The target was a DUF3168 domain-containing protein from Actinomyces sp., and the binder was a 116-residue nanobody.

Target sequence: MNAITQTRKLVQSRLREAELRAVDYEPDRLSTPQVVIGAGSPYLQQGETFSTDTLNLRLVCIAQNGPDYQVQRDIDEMIIKVTDVLAGIPQVQTYQVNAPMTLVAENFTAPAVEITTTITIERT

Starting nanobody sequence: QVQLQESGGGLVQAGGSLRLSCVASGRSLEDDTVVWFRQAPGKERKFVAAIIDDILDYAESVKGRFTISRDNAKNTVHLQMNSLKPEDTAVYYCHSYDEYGYDEYWGKGTQVTVSS

Predicted complex (target, then binder):
Amino acid sequence: MNAITQTRKLVQSRLREAELRAVDYEPDRLSTPQVVIGAGSPYLQQGETFSTDTLNLRLVCIAQNGPDYQVQRDIDEMIIKVTDVLAGIPQVQTYQVNAPMTLVAENFTAPAVEITTTITIERT
Amino acid sequence: QVQLQESGGGLVQAGGSLRLSCVASGRSLEDDTVVWFRQAPGKERKFVAAIIDDILDYAESVKGRFTISRDNAKNTVHLQMNSLKPEDTAVYYCHSYDEYGYDEYWGKGTQVTVSS
């Protein structure tokens, strides 16, 4: 298993341990609430040393639709849970929470927030 | 139809051991991530242990006492629980999800009671 795949599976597992529905990729399937683990931009960068690279992941945290006050509370709770998980992973360098948004797809909308994270990975 | 079935729970004295099993039918666990959770009465469900391919992860409260393992030939994941304490009393649930997290399953749980 390569270092990128191993890191994505680790992040997924740690989110699942916190009882967040974390999915890697599913282009035609949406379930709420959930966290979609996607590639950041740039996805992979050369690290500071020969033995490491920097992996950037994009976590799209999708909440269940509902009244505005409940949606706001649910989004904030997901932010805290996800950032707590990331803070507990030693390889995570940083994370950033972008402004909450409405995710729009062909047949649905949902409240969402994007959390980006930068993770050190070992070259193999 | 996919089903997860836990077994091996029961009543045991403090310091004793139990071995829990989670057997899947209708799906191979070989490529799944399998997680044990537990829930004590009136408390939130908590993570216990996970097996992710060949990576093992444990809650701090059970590290060194519990061991998770996979037997692909029997489509089974085990949780060996040693040096049991009354604090380990809970319903233990097996949870699995596929490589990408699309499909996930829960067992019905097995009761573990540790008496002093």

The site on the target ran from a helix bearing Lys9, Gln12, Ser13, Arg14, Arg16 and Glu17, through Glu19 and Arg21, to a short strand ending at Asp24 and a loop carrying Tyr25 and Arg29. Numbering is sequential along each chain and follows no antibody scheme.

All structures and binding outcomes were predictions, untested by experiment. Each mutant was made from the incumbent, the best design so far, and its mutations were carried forward only if it ranked higher.

## Mutant 1: D57S+Y102N

In CDR2, Asp57 formed a salt bridge with target Arg14, close to the like-charged Glu17. In CDR3, Tyr102 hydrogen-bonded to target Arg21 and Tyr25 and packed against the latter. Predicted target engagement was reduced relative to the starting design. No reliable pose emerged, so the cost could not be traced to either mutation.

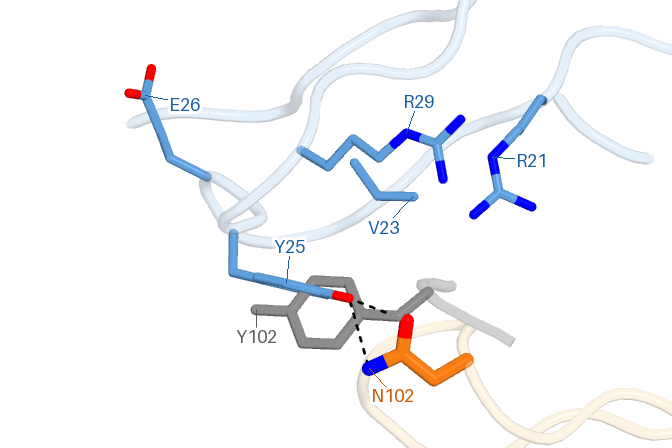
Y102N near target Arg21, Tyr25 and Arg29, with the old side chain gray, the new one orange and target residues blue. Throughout, dashed lines are the polar contacts of just the one model drawn; some don't hold up in repeat predictions, and the text doesn't count them.

## Mutant 2: I52Y

Ile52 in CDR2 rested against target Ser13. For this binder, I52Y was predicted to help binding, and the mutant became the incumbent. Tyr52 reached both Lys9 and Ser13 on the target helix. The ring's broader coverage probably outweighed the packing lost between binder Ile55 and target Gln6, and between binder Tyr102 and target Tyr25.

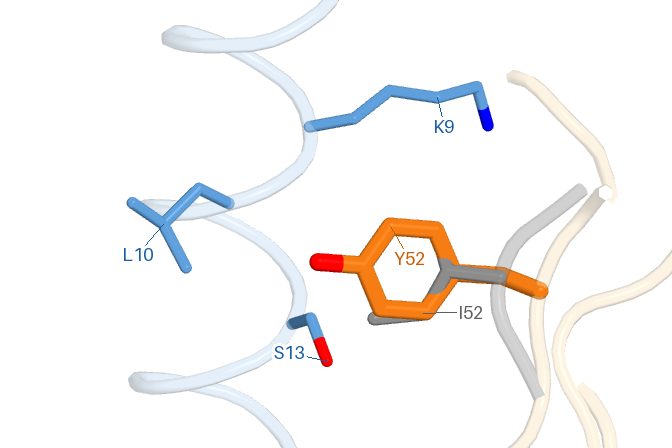
I52Y beside target Lys9, Leu10 and Ser13.

## Mutant 3: Y100G+G101V

In CDR3, Tyr100 packed against target Tyr25 and made backbone hydrogen bonds to Gln12 and Asp24, while the Gly101 backbone bonded to target Arg16. On this prediction, the pair weakened binding. Neither new residue held a stable contact, and the nanobody shifted. Added flexibility at 100 or a branched side chain at 101 may have disturbed the loop shape behind those bonds.

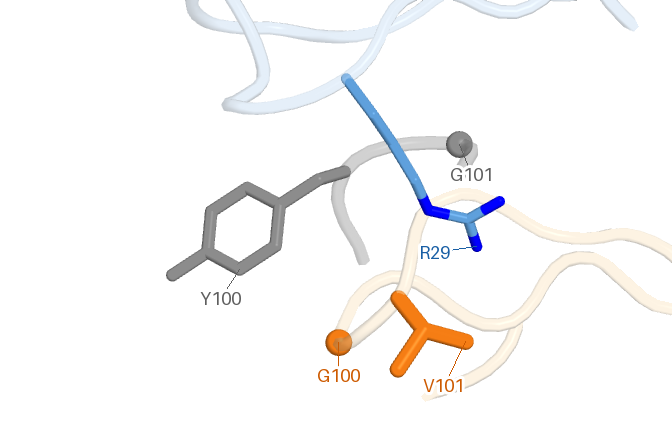
Y100G+G101V near target Arg29, with the old binder superimposed on the new pose.

## Mutant 4: E99D

Glu99 in CDR3 only grazed target Lys9 and Gln12. Modelled binding after E99D was on par with that of the incumbent. Asp99 gained a backbone hydrogen bond to target Gln12, but shortening a marginally engaged side chain while keeping its charge apparently mattered little.

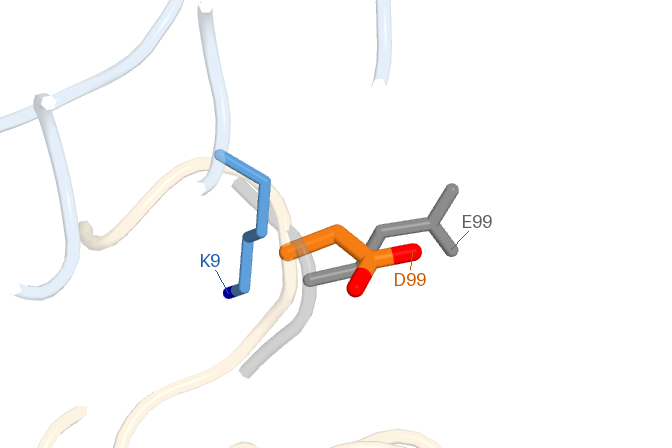
E99D beside target Lys9.

## Mutant 5: T33N+E99Q

Thr33 in CDR1 had no consistent target contact, and Glu99 brushed target Lys9 and Gln12. Against the incumbent, the pair was predicted to give a better binder, and both mutations were kept. Asn33 lightly touched target Gln12, and Gln99 retained its faint contacts.

The gains lay elsewhere: binder Ala50 and Tyr52 packed against target Glu17 and Leu10, respectively, and binder Asp53 formed a salt bridge with target Lys9. Removing the charge at 99 may have freed that lysine, although neither mutation was tested alone.

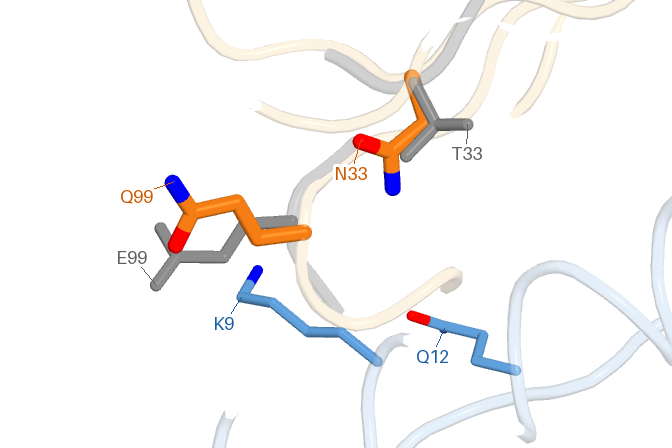
T33N+E99Q near target Lys9 and Gln12.

## Mutant 6: Y102W

Binder Tyr102 lay against target Val23 and bonded through its backbone to Arg21. Computed affinity following Y102W was essentially unchanged. Trp102 kept both contacts and also reached target Pro27, suggesting that this surface accepted a larger ring without rewarding it.

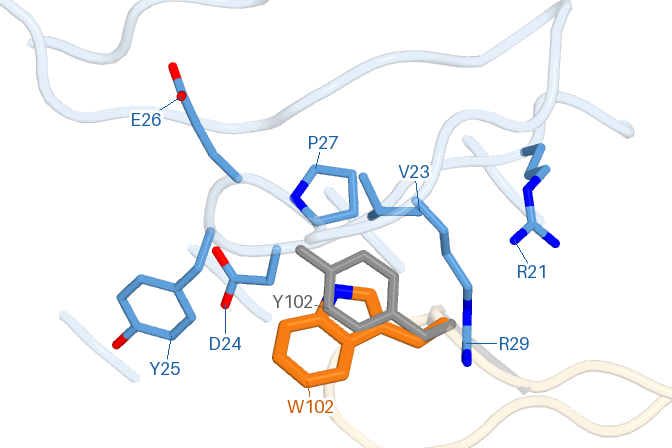
Y102W among target Arg21, Val23, Tyr25 and Pro27.

## Mutant 7: Y52M+D103W

Binder Tyr52 covered target Lys9, Leu10 and Ser13, and Asp103 in CDR3 formed a salt bridge with target Arg29. The mutations reduced predicted engagement relative to the incumbent. Met52 missed target Leu10, and Trp103 found no lasting partner. Binder Gln99 took over the backbone bonds of Tyr100, while Gly101 lost its bond to target Arg16. Both thinner helix packing and a slipped CDR3 could have contributed.

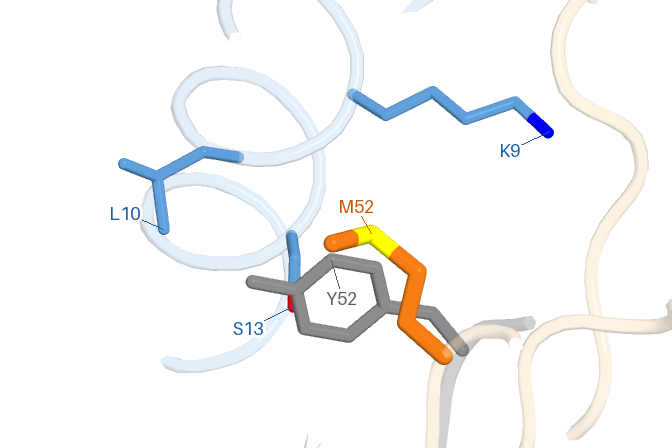
Y52M beside target Lys9, Leu10 and Ser13.

## Mutant 8: Y102W+E104P

Binder Tyr102 contacted target Arg21 and Val23, while Glu104 in CDR3 made salt bridges with target Arg16 and Arg21. The pair was predicted to hinder binding severely, and no dependable pose was obtained. Because Y102W alone had been neutral, E104P was the likely cause. Proline removed the charge that paired with both arginines and may also have distorted the loop.

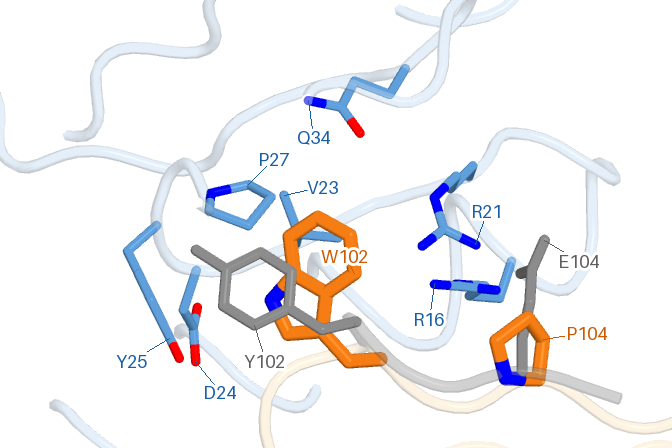
Y102W+E104P with target Arg16, Arg21, Val23 and Tyr25.

## Mutant 9: A50G+D57T

In CDR2, Ala50 and Asp57 both packed against target Glu17, and Asp57 also paired with target Arg14. On this prediction, the mutations made no appreciable difference to binding. Gly50 lost contact, while Thr57 and Tyr52 hydrogen-bonded to target Glu17, the tyrosine leaving target Lys9 and Leu10. The new bonds and relief of like-charge repulsion plausibly offset the lost salt bridge and packing.

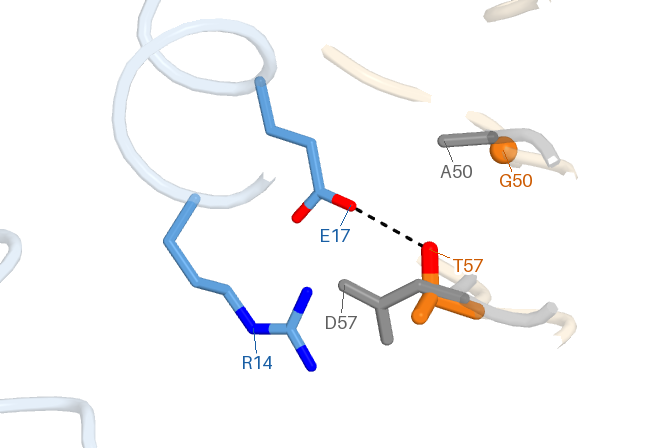
A50G+D57T near target Arg14 and Glu17.

## Mutant 10: Y52E+D103Q

Binder Tyr52 lay across target Lys9, Leu10 and Ser13, and Asp103 paired with target Arg29. Predicted binding was far worse than that of the incumbent. The pose was too uncertain to assign contacts. Glutamate was probably a poor substitute for a packing ring, and glutamine could not form a salt bridge, but their effects were not separated.

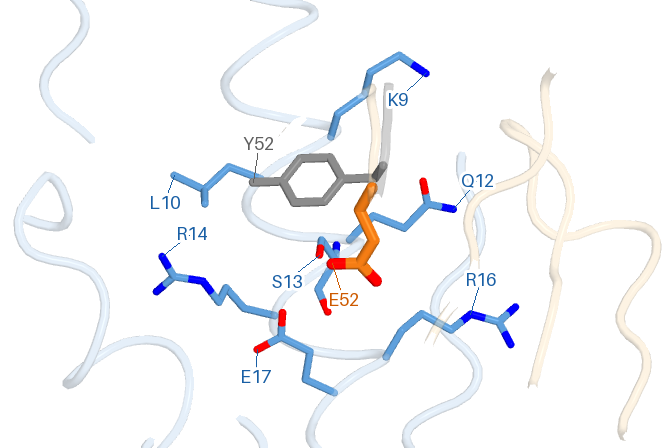
Y52E superimposed on the earlier design's pose, near target Lys9, Leu10, Ser13 and Glu17.

## Mutant 11: Y100F+Y102F

Binder Tyr100 made backbone bonds to target Gln12 and Asp24; Tyr102 made one to target Arg21 and touched Val23. Removing both hydroxyls was predicted to leave binding about the same. The backbone bonds survived, both rings packed against target Tyr25, and Phe102 reached target Pro27. The hydroxyls thus seemed dispensable, as did the salt bridge from binder Asp103 to target Arg29, which disappeared here.

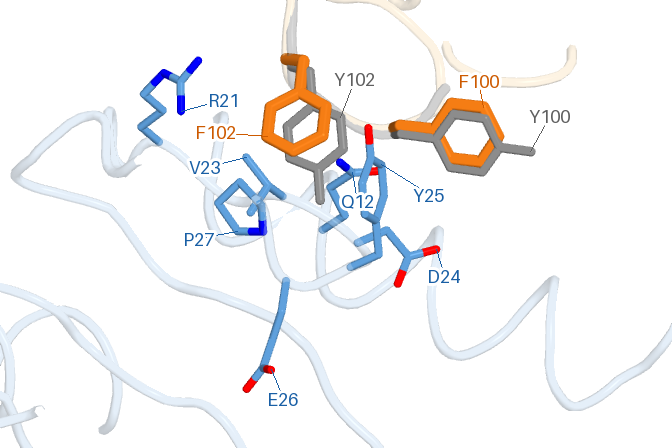
Y100F+Y102F among target Gln12, Arg21, Asp24, Tyr25 and Pro27.

## Mutant 12: Y52T+H95Y

Binder Tyr52 packed against target Lys9, Leu10 and Ser13, whereas His95 in CDR3 scarcely reached target Arg16. Computed affinity turned out roughly unchanged. Thr52 hydrogen-bonded to target Ser13, and Tyr95 both packed against and hydrogen-bonded to target Arg16. These gains may have compensated for losing the ring at 52.

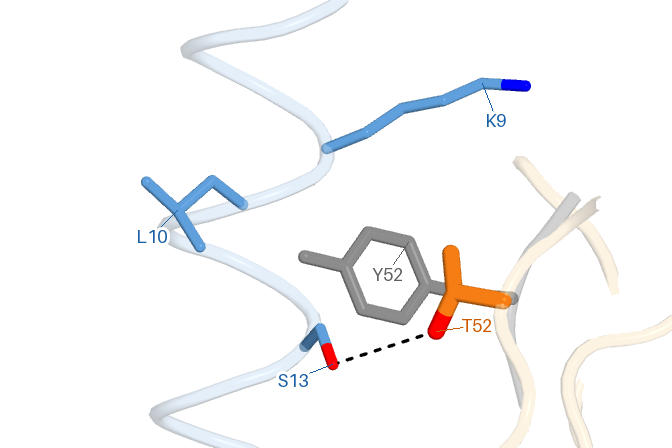
Y52T beside target Lys9, Leu10 and Ser13.

## Mutant 13: Y52I+Y97L

Both binder tyrosines lay on the target helix, Tyr52 against Lys9, Leu10 and Ser13, and Tyr97 in CDR3 against Gln12 and Arg16. Predicted engagement fell sharply relative to the incumbent. In a shifted pose, Ile52 met target Ser13 and Arg16, Leu97 met target Arg16 and Arg21, and framework packing against target Glu17 and Glu19 diminished. Isoleucine had already ranked below tyrosine at 52, and losing both rings may have unseated the nanobody.

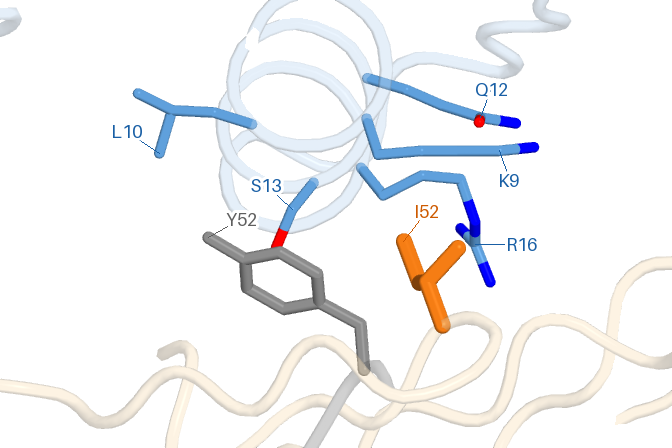
Y52I near target Lys9, Gln12, Ser13 and Arg16.

## Mutant 14: D53P+Y102D

Asp53 in CDR2 paired with target Lys9, and binder Tyr102 contacted target Arg21 and Val23. In the model, the mutations greatly hindered binding. Pro53 made no stable contact, and neighboring Tyr52 left target Lys9 and Leu10. Asp102 formed a salt bridge with target Arg21 and a hydrogen bond to Tyr25, which apparently could not offset the disturbed CDR2, the missing ring, or both.

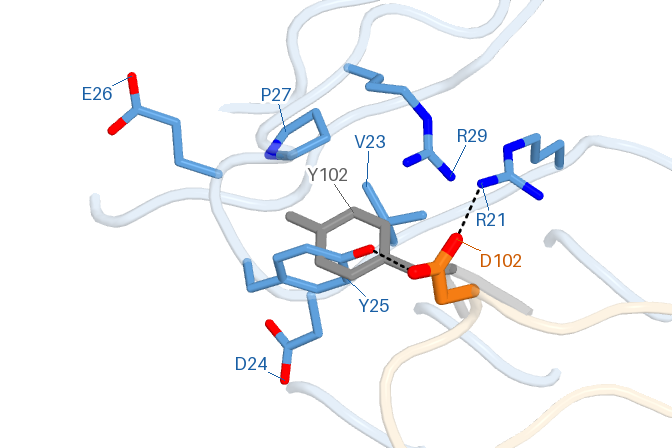
Y102D among target Arg21, Val23 and Tyr25.

## Mutant 15: D53E

Binder Asp53 formed a salt bridge with target Lys9. On this prediction, lengthening it to glutamate left binding much the same. Glu53 preserved the bridge and added packing against target Met1 and Lys9, suggesting that charge mattered more than length.

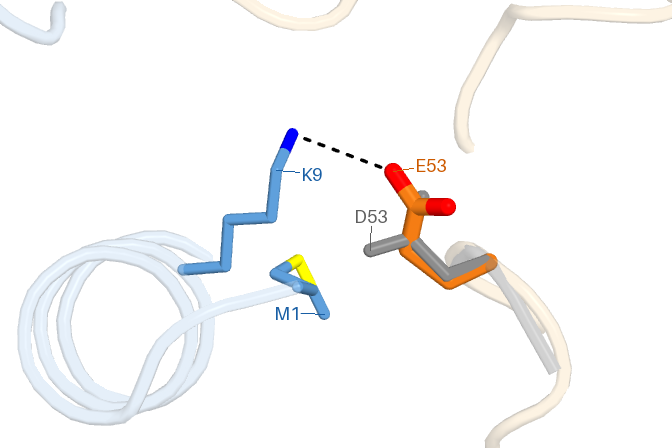
D53E beside target Met1 and Lys9.

## Mutant 16: D53K

This mutation reversed the charge of binder Asp53, the partner of target Lys9. Modelled binding was much worse than that of the incumbent. Lys53 held no persistent contact, binder Tyr52 lost target Leu10 and Ser13, and binder Asp103 lost target Arg29. Repulsion between the lysines probably loosened CDR2 from the helix.

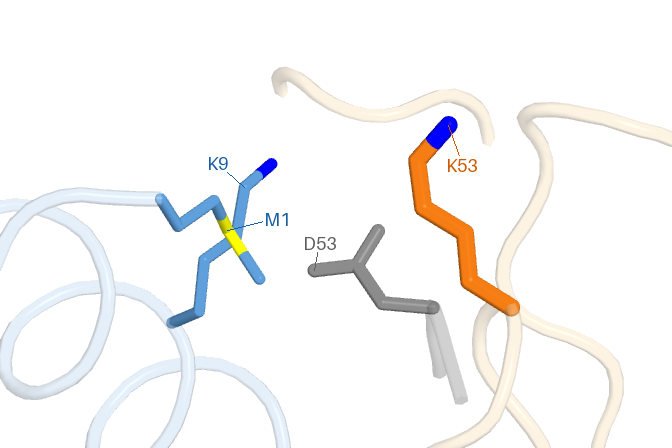
D53K beside target Met1 and Lys9.

## Final design and target preferences

The best design was mutant 5, carrying T33N+I52Y+E99Q. Its predicted binding was far better than that of the starting nanobody, and its interface was modelled with moderate confidence.

Final nanobody sequence: QVQLQESGGGLVQAGGSLRLSCVASGRSLEDDNVVWFRQAPGKERKFVAAIYDDILDYAESVKGRFTISRDNAKNTVHLQMNSLKPEDTAVYYCHSYDQYGYDEYWGKGTQVTVSS

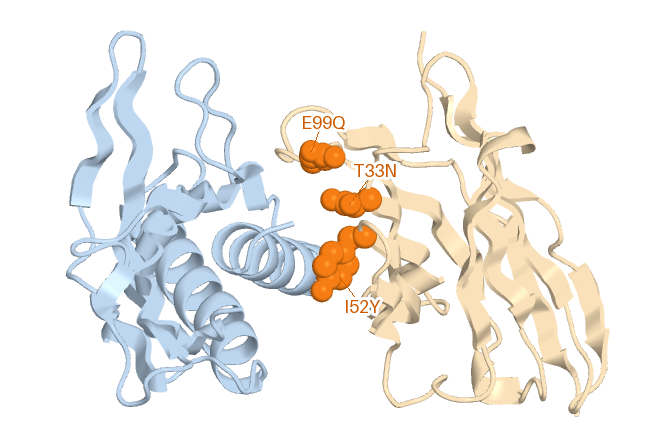
The final complex, with the target pale blue, the binder pale orange and the side chains changed from the start as orange spheres.

Along the target helix, the predictions favored broad packing from binder Tyr52 and Tyr97, although threonine at 52 was tolerated alongside H95Y. Framework Phe37 and Phe47 lay against target Glu17, and framework Arg45 paired with target Glu19; these were never varied. Binder Asn33 and a neutral Gln99 were favored together, apparently through indirect effects.

The target's basic residues favored acidic partners, most clearly aspartate or glutamate at binder position 53 for Lys9, and probably glutamate at 104 for Arg16 and Arg21. The salt bridges from binder positions 57 and 103 appeared more expendable. In CDR3, the predictions favored an intact backbone hydrogen-bond pattern across 100 to 102, with glycine at 101 between aromatic residues whose exact identity mattered little.

The changes to avoid on these predictions were a positive charge at binder position 53 and, most likely, proline at 104. Glutamate at 52 and loss of the rings at 97, 100 or 102 also accompanied weaker predicted binding, though each was seen only in a double mutant.